User: The target is a type II toxin-antitoxin system MqsR family toxin from Lactobacillaceae.

Target sequence: MSCASQSTIKRFLIDFKKSLANGNWEIVQRREEYARLSMTPSAAKIILMELTPDDYVSGPENDRDRVGEFLWKFHKDGVLENDLYIKLKLIEDHAKVISFHETIYD

Starting antibody Fv: VH: QVQLQQSGAELVKPGASVKISCKASGVTFTNNYMNWVKQRPGKGLEWIGQINPKNGKTNYNGKFKGKATLTADKSSSTAYMQLSSLSSEDSAVYFCARLNLDTDVDALDYWGQGTSVTVSS VL: DIQMTQTTSSLSASLGDRVTISCRASQDISYQLNWYQQKPDGTVKLLIYYADDLFSGVPSRFSGSGSGTDYSLTISNLEQEDIATYFCQQDLYYPLTFGGGTKLEIK

Predicted complex (target, then binder):
């Protein structure tokens, strides 16, 4: 059970945001799930650039399907009346958005 | 200029509680984590925990759970640490120190002057 | 918990000397290593963060280096004001942990 410090989360976000700014990123979530938000990649990028360590939920966590890759999970409240569940990877300097959809409360 | 001003020295009896304060000035208080660090004479530094004044979120060193309680009052830009059930092992200097969430400095960039707590029978 | 070890608890050096203080982590901390200075009056200041980034206002004679588990603080051209105890600290995982400190004295 790893418990990343605020400094560690902050460093991850800095590095992730550098990759966003440099265009070295992609959204790998299924198109239909992403489209439910009626949100463009540019709008998603803006929201991702606004993530803070207080949005952190968990990570780094091993991706059981991709050895050596780590998942980072965030929850962003109040985005255009939505609460968002966000799951990210950073592989070297390449940023991946694995999940970006409304939080399902059940 | 960032300044963290801590409350004055405390002389307390075993079994009592003490609450020490750390008042921030010169920057916005709410976008940081305020950390607390213990230093016994001739000993190293021990991290106690941290609090985000904006939302009250805390992270504690497991060694200090039940001993230390962190709170904050953003209207006065003041963080607090209460130490309960004091014993001689709690005699130390206690520092507050800031982690700024808005900069690329990911360390404790400014420290208070320290508050000496002496537990005497 | 990640243990931070400074094996040298004290050292003496002359004005103008170059000194190096070592710090070892019990596991790879990926540059998440900070250095602090505590003056004899108890005042604590940040010197170096993220292994080798110099904090604002810190003289350039201070530098950090290292990777993985092994890190160092170097002070070149030692000055009287450098009398202090120096602590390393990891911020990769909770709990945050400090080295035991290295007290520097100047002859």
């Amino acid at each position: 059970m790893s418990c990343a410090s605020q400094s560690t989360i902050k460093r991850f976000l800095i590095d992730f945001k550098k990759s966003l700014a440099n265009g070295n990123w992609e959204i790998v979530q299924r198109r239909e799930e992403y489209a439910r938000l009626s949100m463009t990649p540019s709008a998603a990028k803006i929201i991702l650039m606004e993530l803070t360590p207080d949005d952190y939920v968990s990570g780094p966590e091993n991706d059981r399907d991709r050895v050596g890759e780590f998942l980072w999970k965030f929850h962003k409240d109040g985005v255009l009346e939505n609460d968002l569940y966000i799951k990210l990877k950073l592989i070297e300097d390449h940023a991946k958005v694995i999940s970006f959809h409304e939080t399902i409360y059940d | 200029q960032v300044q963290l001003q801590q409350s004055g020295a405390e002389l307390v009896k075993p079994g009592a509680s003490v609450k020490i304060s750390c008042k921030a000035s010169g920057v916005t208080f709410t976008n940081n984590y305020m950390n607390w660090v213990k230093q016994r004479p001739g000993k190293g530094l021990e991290w106690i925990g941290q609090i985000n004044p904006k939302n009250g979120k805390t992270n504690y060193n497991g060694k200090f759970k039940g001993k230390a309680t962190l709170t904050a009052d953003k209207s006065s830009s003041t963080a607090y640490m209460q130490l309960s059930s004091l014993s001689s092992e709690d005699s130390a200097v206690y520092f507050c120190a800031r982690l700024n969430l808005d900069t690329d400095v990911d360390a404790l960039d400014y420290w208070g002057q320290g508050t000496s707590v002496t537990v005497s029978s | 918990d990640i243990q931070m070890t400074q094996t040298t608890s004290s050292l003496s050096a002359s004005l103008g000397d170059r000194v190096t203080i070592s710090c070892r982590a019990s596991q790879d901390i990926s540059y998440q290593l900070n250095w602090y200075q505590q003056k004899p009056d108890g005042t604590v200041k940040l010197l170096i963060y993220y292994a080798d980034d110099l904090f604002s206002g810190v003289p350039s004679r201070f530098s950090g280096s290292g990777s993985g588990t092994d890190y160092s603080l170097t002070i070149s051209n030692l000055e009287q004001e450098d009398i202090a105890t120096y602590f390393c600290q990891q911020d990769l995982y909770y709990p945050l942990t400090f080295g035991g400190g290295t007290k520097l004295e100047i002859k």

Advisor: All structures and outcomes here are computed predictions, not laboratory measurements.

User: Numbering each chain sequentially, with H: for heavy, L: for light and no prefix for the target, what does H:T103Q do?

Advisor: H:T103 lies in CDR-H3, and its contacts are unknown because the starting design has no reliable placement. The mutation is predicted to stabilize the complex greatly and is kept. H:Q103 forms a backbone hydrogen bond with K10, which alone hardly explains so large a gain.

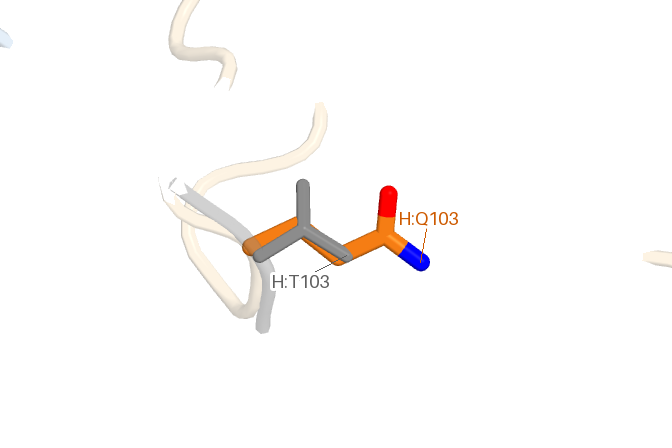
H:T103Q, with the old binder overlaid on the new pose and no target residue near enough to draw; close-ups show old side chains gray, new ones orange and target residues blue. Each close-up shows one of several predicted models, with close polar atoms joined by dashes; some don't hold up in repeat predictions, and the text doesn't count them.

User: What about H:Q50Y/H:N55Y in CDR-H2?

Advisor: H:Q50 grazes Q6, and H:N55 hydrogen-bonds to D54. The pair is predicted to stabilize the complex and carries forward. H:Y50 packs against Q6 and H:Y55 against D54. The broad rings probably bury more surface, though their contributions cannot be separated.

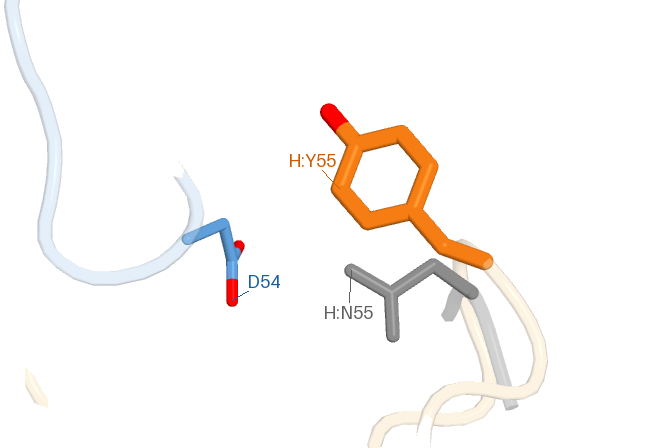
H:N55Y beside target D54.

User: And L:Q32R/L:Y94R?

Advisor: L:Q32 in CDR-L1 hydrogen-bonds to T8. L:Y94 in CDR-L3 pairs backbones with C3, lies against C3, A4 and S5, and hydrogen-bonds to the Q6 backbone. Strong destabilization is predicted, with no dependable pose left. Two long, positive side chains may fit poorly here, but either could be responsible.

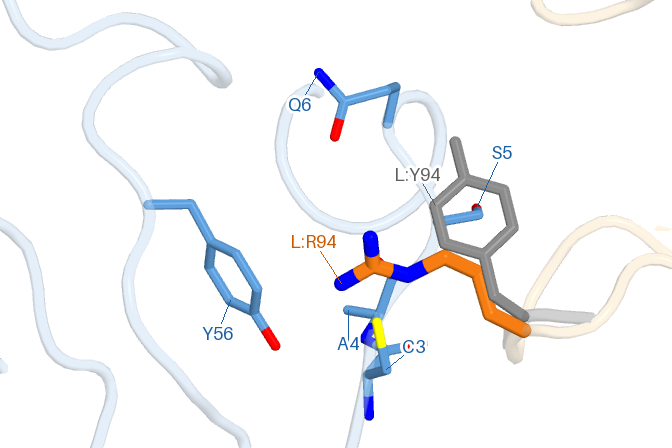
L:Y94R overlaid on the earlier pose, with target C3, A4, S5, Q6 and Y56.

User: How does H:Y33P/H:Y50F/L:Y93F fare?

Advisor: H:Y33 in CDR-H1 hydrogen-bonds to Q6 and D54 and, like H:Y50, packs against Q6. L:Y93 rests on C3, A4 and P60. This variant is predicted to destabilize the complex severely and cannot be placed reliably. Proline is the most drastic change, removing a ring and constraining the backbone, but it is not tested alone.

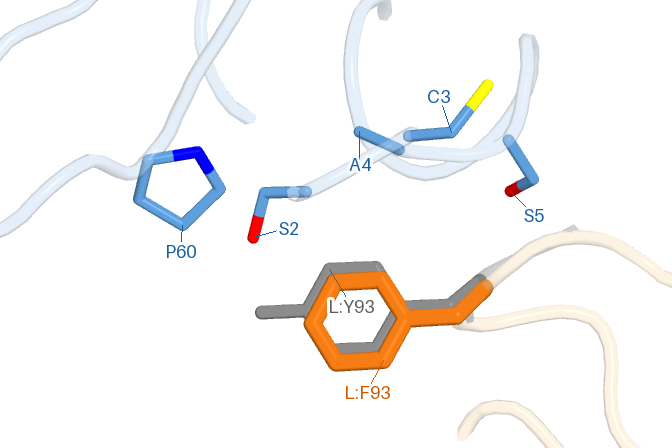
L:Y93F overlaid on the earlier pose, with target S2 through S5 and P60.

User: What happens with H:L99S?

Advisor: H:L99 in CDR-H3 sits against Q6. Serine is predicted to destabilize the complex sharply, leaving the placement uncertain. Leucine probably fills space beside Q6 that a small polar residue leaves empty.

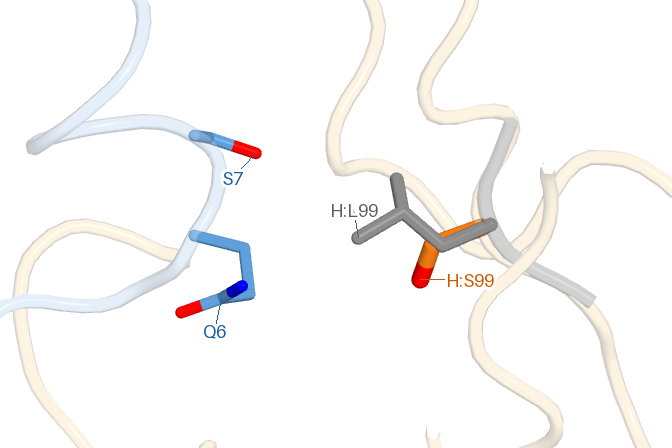
H:L99S overlaid on the earlier pose, with target Q6 and S7.

User: And H:Y33S?

Advisor: The tyrosine packs against Q6 and links it to D54 through hydrogen bonds. The prediction is a destabilized complex. Serine keeps only a hydrogen bond to Q6, and H:L101 loses its packing against K10 and P53. Spanning Q6 and D54 seems to require tyrosine's reach.

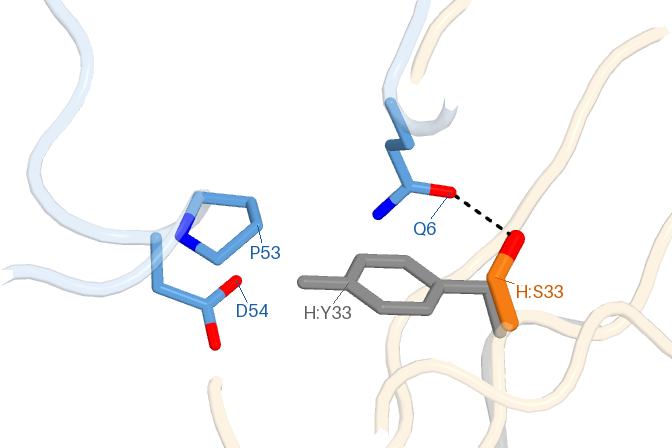
H:Y33S with target Q6, P53 and D54.

User: What does H:N52K do?

Advisor: H:N52 in CDR-H2 hydrogen-bonds to D54. Predicted stability is essentially unchanged, so asparagine stays. Lysine packs against D54 and forms a salt bridge with it, but the cost of desolvating charges and ordering a flexible side chain may cancel the benefit.

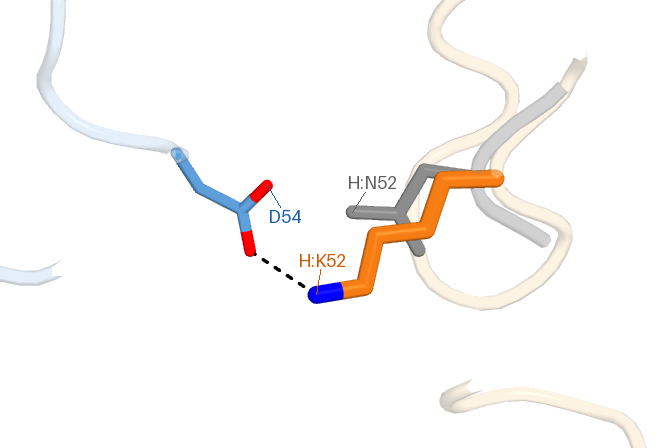
H:N52K beside target D54.

User: How about L:Y93R?

Advisor: L:Y93 covers C3, A4 and P60. Arginine is predicted to destabilize the complex. It only brushes C3 and S5, although H:D106 gains contact with S7. This largely nonpolar patch probably suits a ring better than a charge.

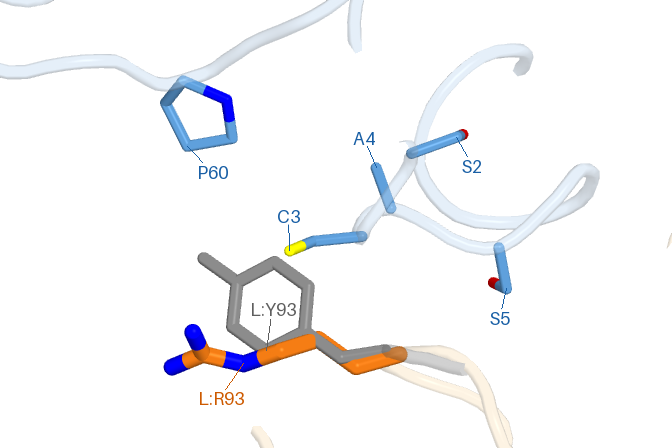
L:Y93R with target S2 through S5 and P60.

User: What comes of L:D91E/L:Y93T/L:Y94F?

Advisor: L:D91 makes backbone hydrogen bonds with S5 and T8 and also hydrogen-bonds to S7. The tyrosines together cover C3 through S5 and P60. Against the best design so far, these mutations are predicted to destabilize the complex greatly, and no trustworthy pose emerges. A longer acid, a lost ring and a missing hydroxyl could each disturb CDR-L3.

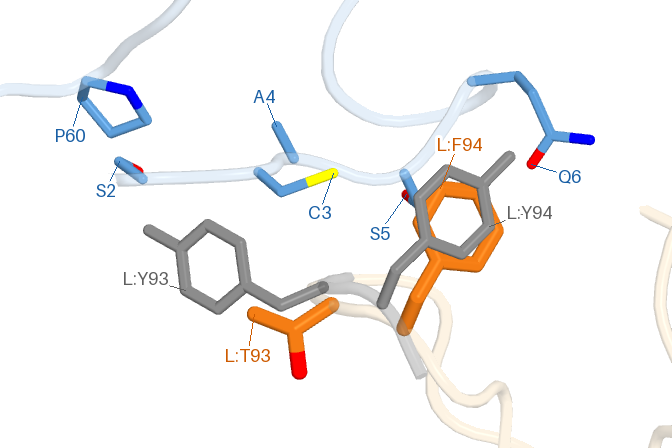
L:Y94F and L:Y93T with target S2 through Q6 and P60.

User: And L:L92D?

Advisor: L:L92 makes backbone hydrogen bonds with S5 and T8 and packs against T8. A large destabilization is predicted. Aspartate keeps those bonds and trades the packing for another hydrogen bond to T8, while the pose shifts. A charge may be costly where leucine offers nonpolar contact.

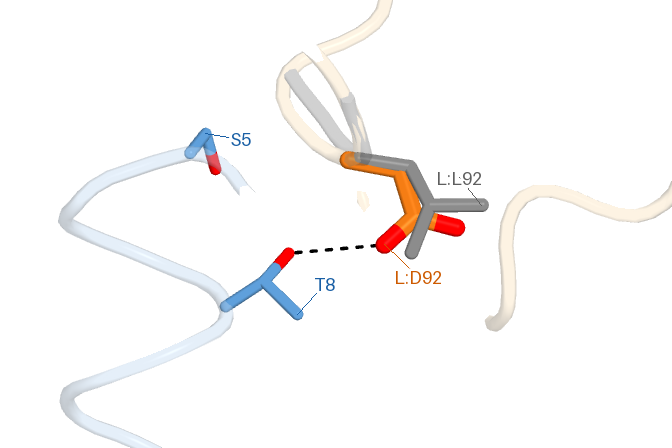
L:L92D with target S5 and T8.

User: What about H:N52F/H:L101G/L:Y94E?

Advisor: H:N52 hydrogen-bonds to D54. H:L101 packs against Q6, K10 and P53 and makes a backbone hydrogen bond with K10, while L:Y94 lines C3 through Q6. The combination is predicted to destabilize the complex heavily, with no credible placement. Phenylalanine cannot replace the hydrogen bond and glycine may loosen CDR-H3, but no single cause is isolated.

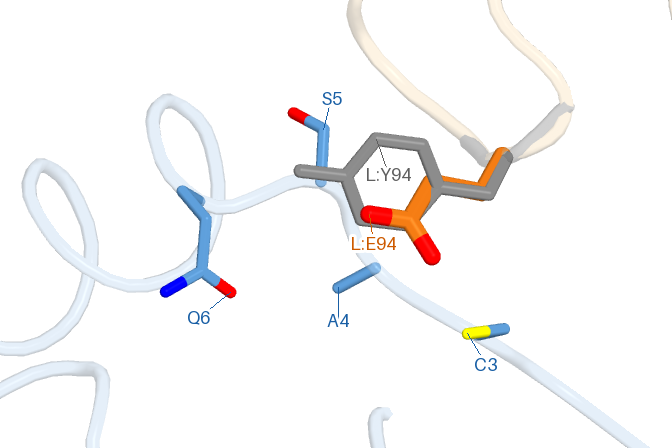
L:Y94E overlaid on the earlier pose, with target C3 through Q6.

User: How does L:L92F compare?

Advisor: Leucine lies against T8, with backbone bonds to S5 and T8. Phenylalanine is predicted to destabilize the complex. It makes the same contacts, so they do not explain the loss; its shape may simply fit less well.

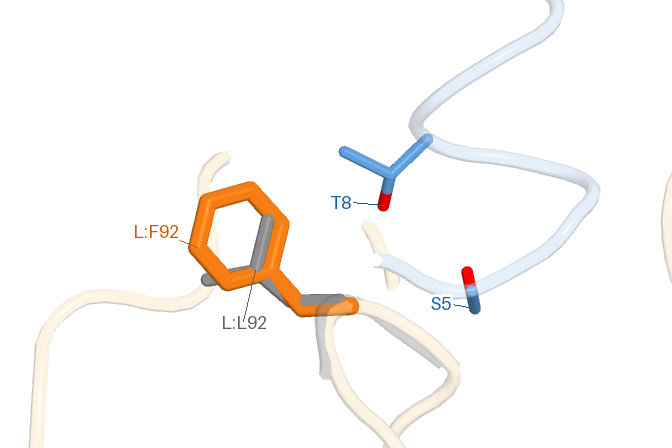
L:L92F with target S5 and T8.

User: And L:L92R?

Advisor: This replaces the same leucine beside S5 and T8, and destabilization is again predicted. Arginine keeps the backbone bonds but not the T8 packing, and L:D91 loses its backbone bond to T8. New packing of H:Y33 against D54, H:D106 against S7 and L:Y94 against Q6 apparently cannot compensate. The substitutions here suggest a preference for a medium-sized aliphatic residue.

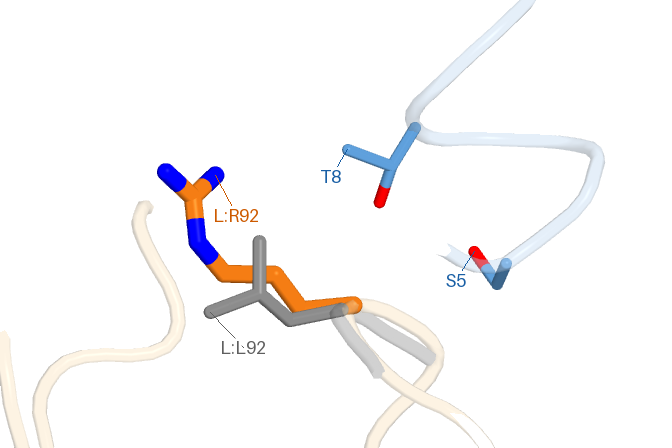
L:L92R with target S5 and T8.

User: What does H:Y50R/H:Y55F do?

Advisor: H:Y50 packs against Q6 and H:Y55 against D54. Together the mutations are predicted to destabilize the complex. Both contacts persist, and H:R50 adds a hydrogen bond to Q6. H:K57 gains one to the D54 backbone and L:D91 one to S5, while H:D106 meets S7 and L:Y94 leaves A4. These contacts do not account for the decline, though partly burying arginine's charge might.

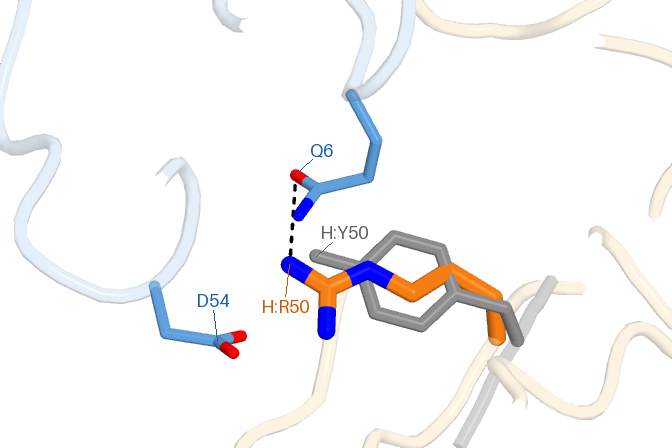
H:Y50R with target Q6 and D54.

User: And L:Y31K/L:Q32K/L:Y94D?

Advisor: L:Y31 has no lasting target contact, L:Q32 hydrogen-bonds to T8, and L:Y94 runs along C3 through Q6. This variant is predicted to stabilize the complex and becomes the best design so far.

L:K31 also has no steady partner, L:K32 hydrogen-bonds to S7 and packs against T8, and L:D94 retains only the backbone pairing with C3. H:N35 now hydrogen-bonds to Q6, while H:Y33 gives up its Q6 hydrogen bond and gains P53 packing and a bond to the D54 backbone. H:Y55 loses contact with D54, and H:L101 with Q6. The gain may come from this resettling across both chains, with no single mutation clearly responsible.

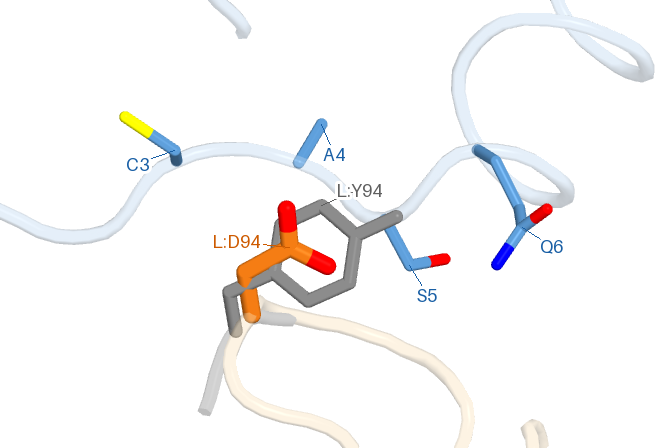
L:Y94D with target C3 through Q6.

User: Which design is best overall, and what does this target want?

Advisor: The best carries H:Q50Y/H:N55Y/H:T103Q/L:Y31K/L:Q32K/L:Y94D. It has a confidently modelled interface and a far more stable predicted complex than the start.

Final sequence: VH: QVQLQQSGAELVKPGASVKISCKASGVTFTNNYMNWVKQRPGKGLEWIGYINPKYGKTNYNGKFKGKATLTADKSSSTAYMQLSSLSSEDSAVYFCARLNLDQDVDALDYWGQGTSVTVSS VL: DIQMTQTTSSLSASLGDRVTISCRASQDISKKLNWYQQKPDGTVKLLIYYADDLFSGVPSRFSGSGSGTDYSLTISNLEQEDIATYFCQQDLYDPLTFGGGTKLEIK

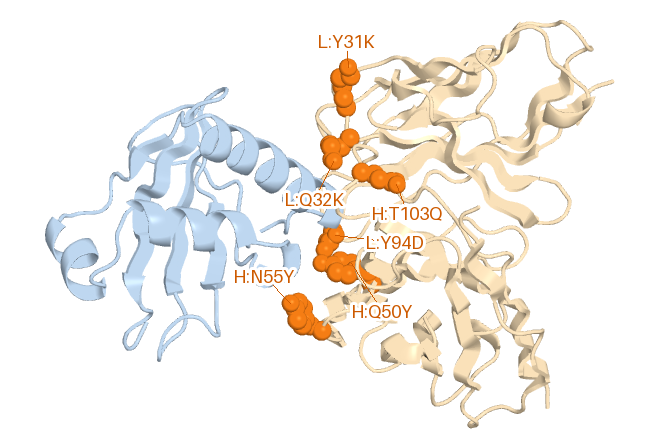
The whole final complex, target pale blue and binder pale orange, with side chains that differ from the start as orange spheres.

The predictions favor a binder that grips the target's N-terminal loop, the helix after it, and P53 and D54. Around Q6, they favor substantial packing side chains: H:Y33, which also reaches D54, H:L99 and, less certainly, H:Y50. At H:52, asparagine and lysine serve about equally as partners for D54.

In CDR-H3, H:N100, H:Q103 and H:V105 make backbone hydrogen bonds with K10, and glutamine clearly outperforms threonine at H:103. H:D104 forms a salt bridge with R11, and H:D106 with both K10 and R11, although neither acid is varied.

CDR-L3 follows C3 through T8 largely by backbone hydrogen bonds, including those of L:D91. Leucine is preferred at L:92, and tyrosine over arginine at L:93. L:94 can do without a ring, at least as aspartate alongside L:K31 and L:K32.

The predictions argue against shrinking H:Y33 or H:L99, putting a charge or a phenyl ring at L:92, and assuming that an extra hydrogen bond or salt bridge will stabilize the complex.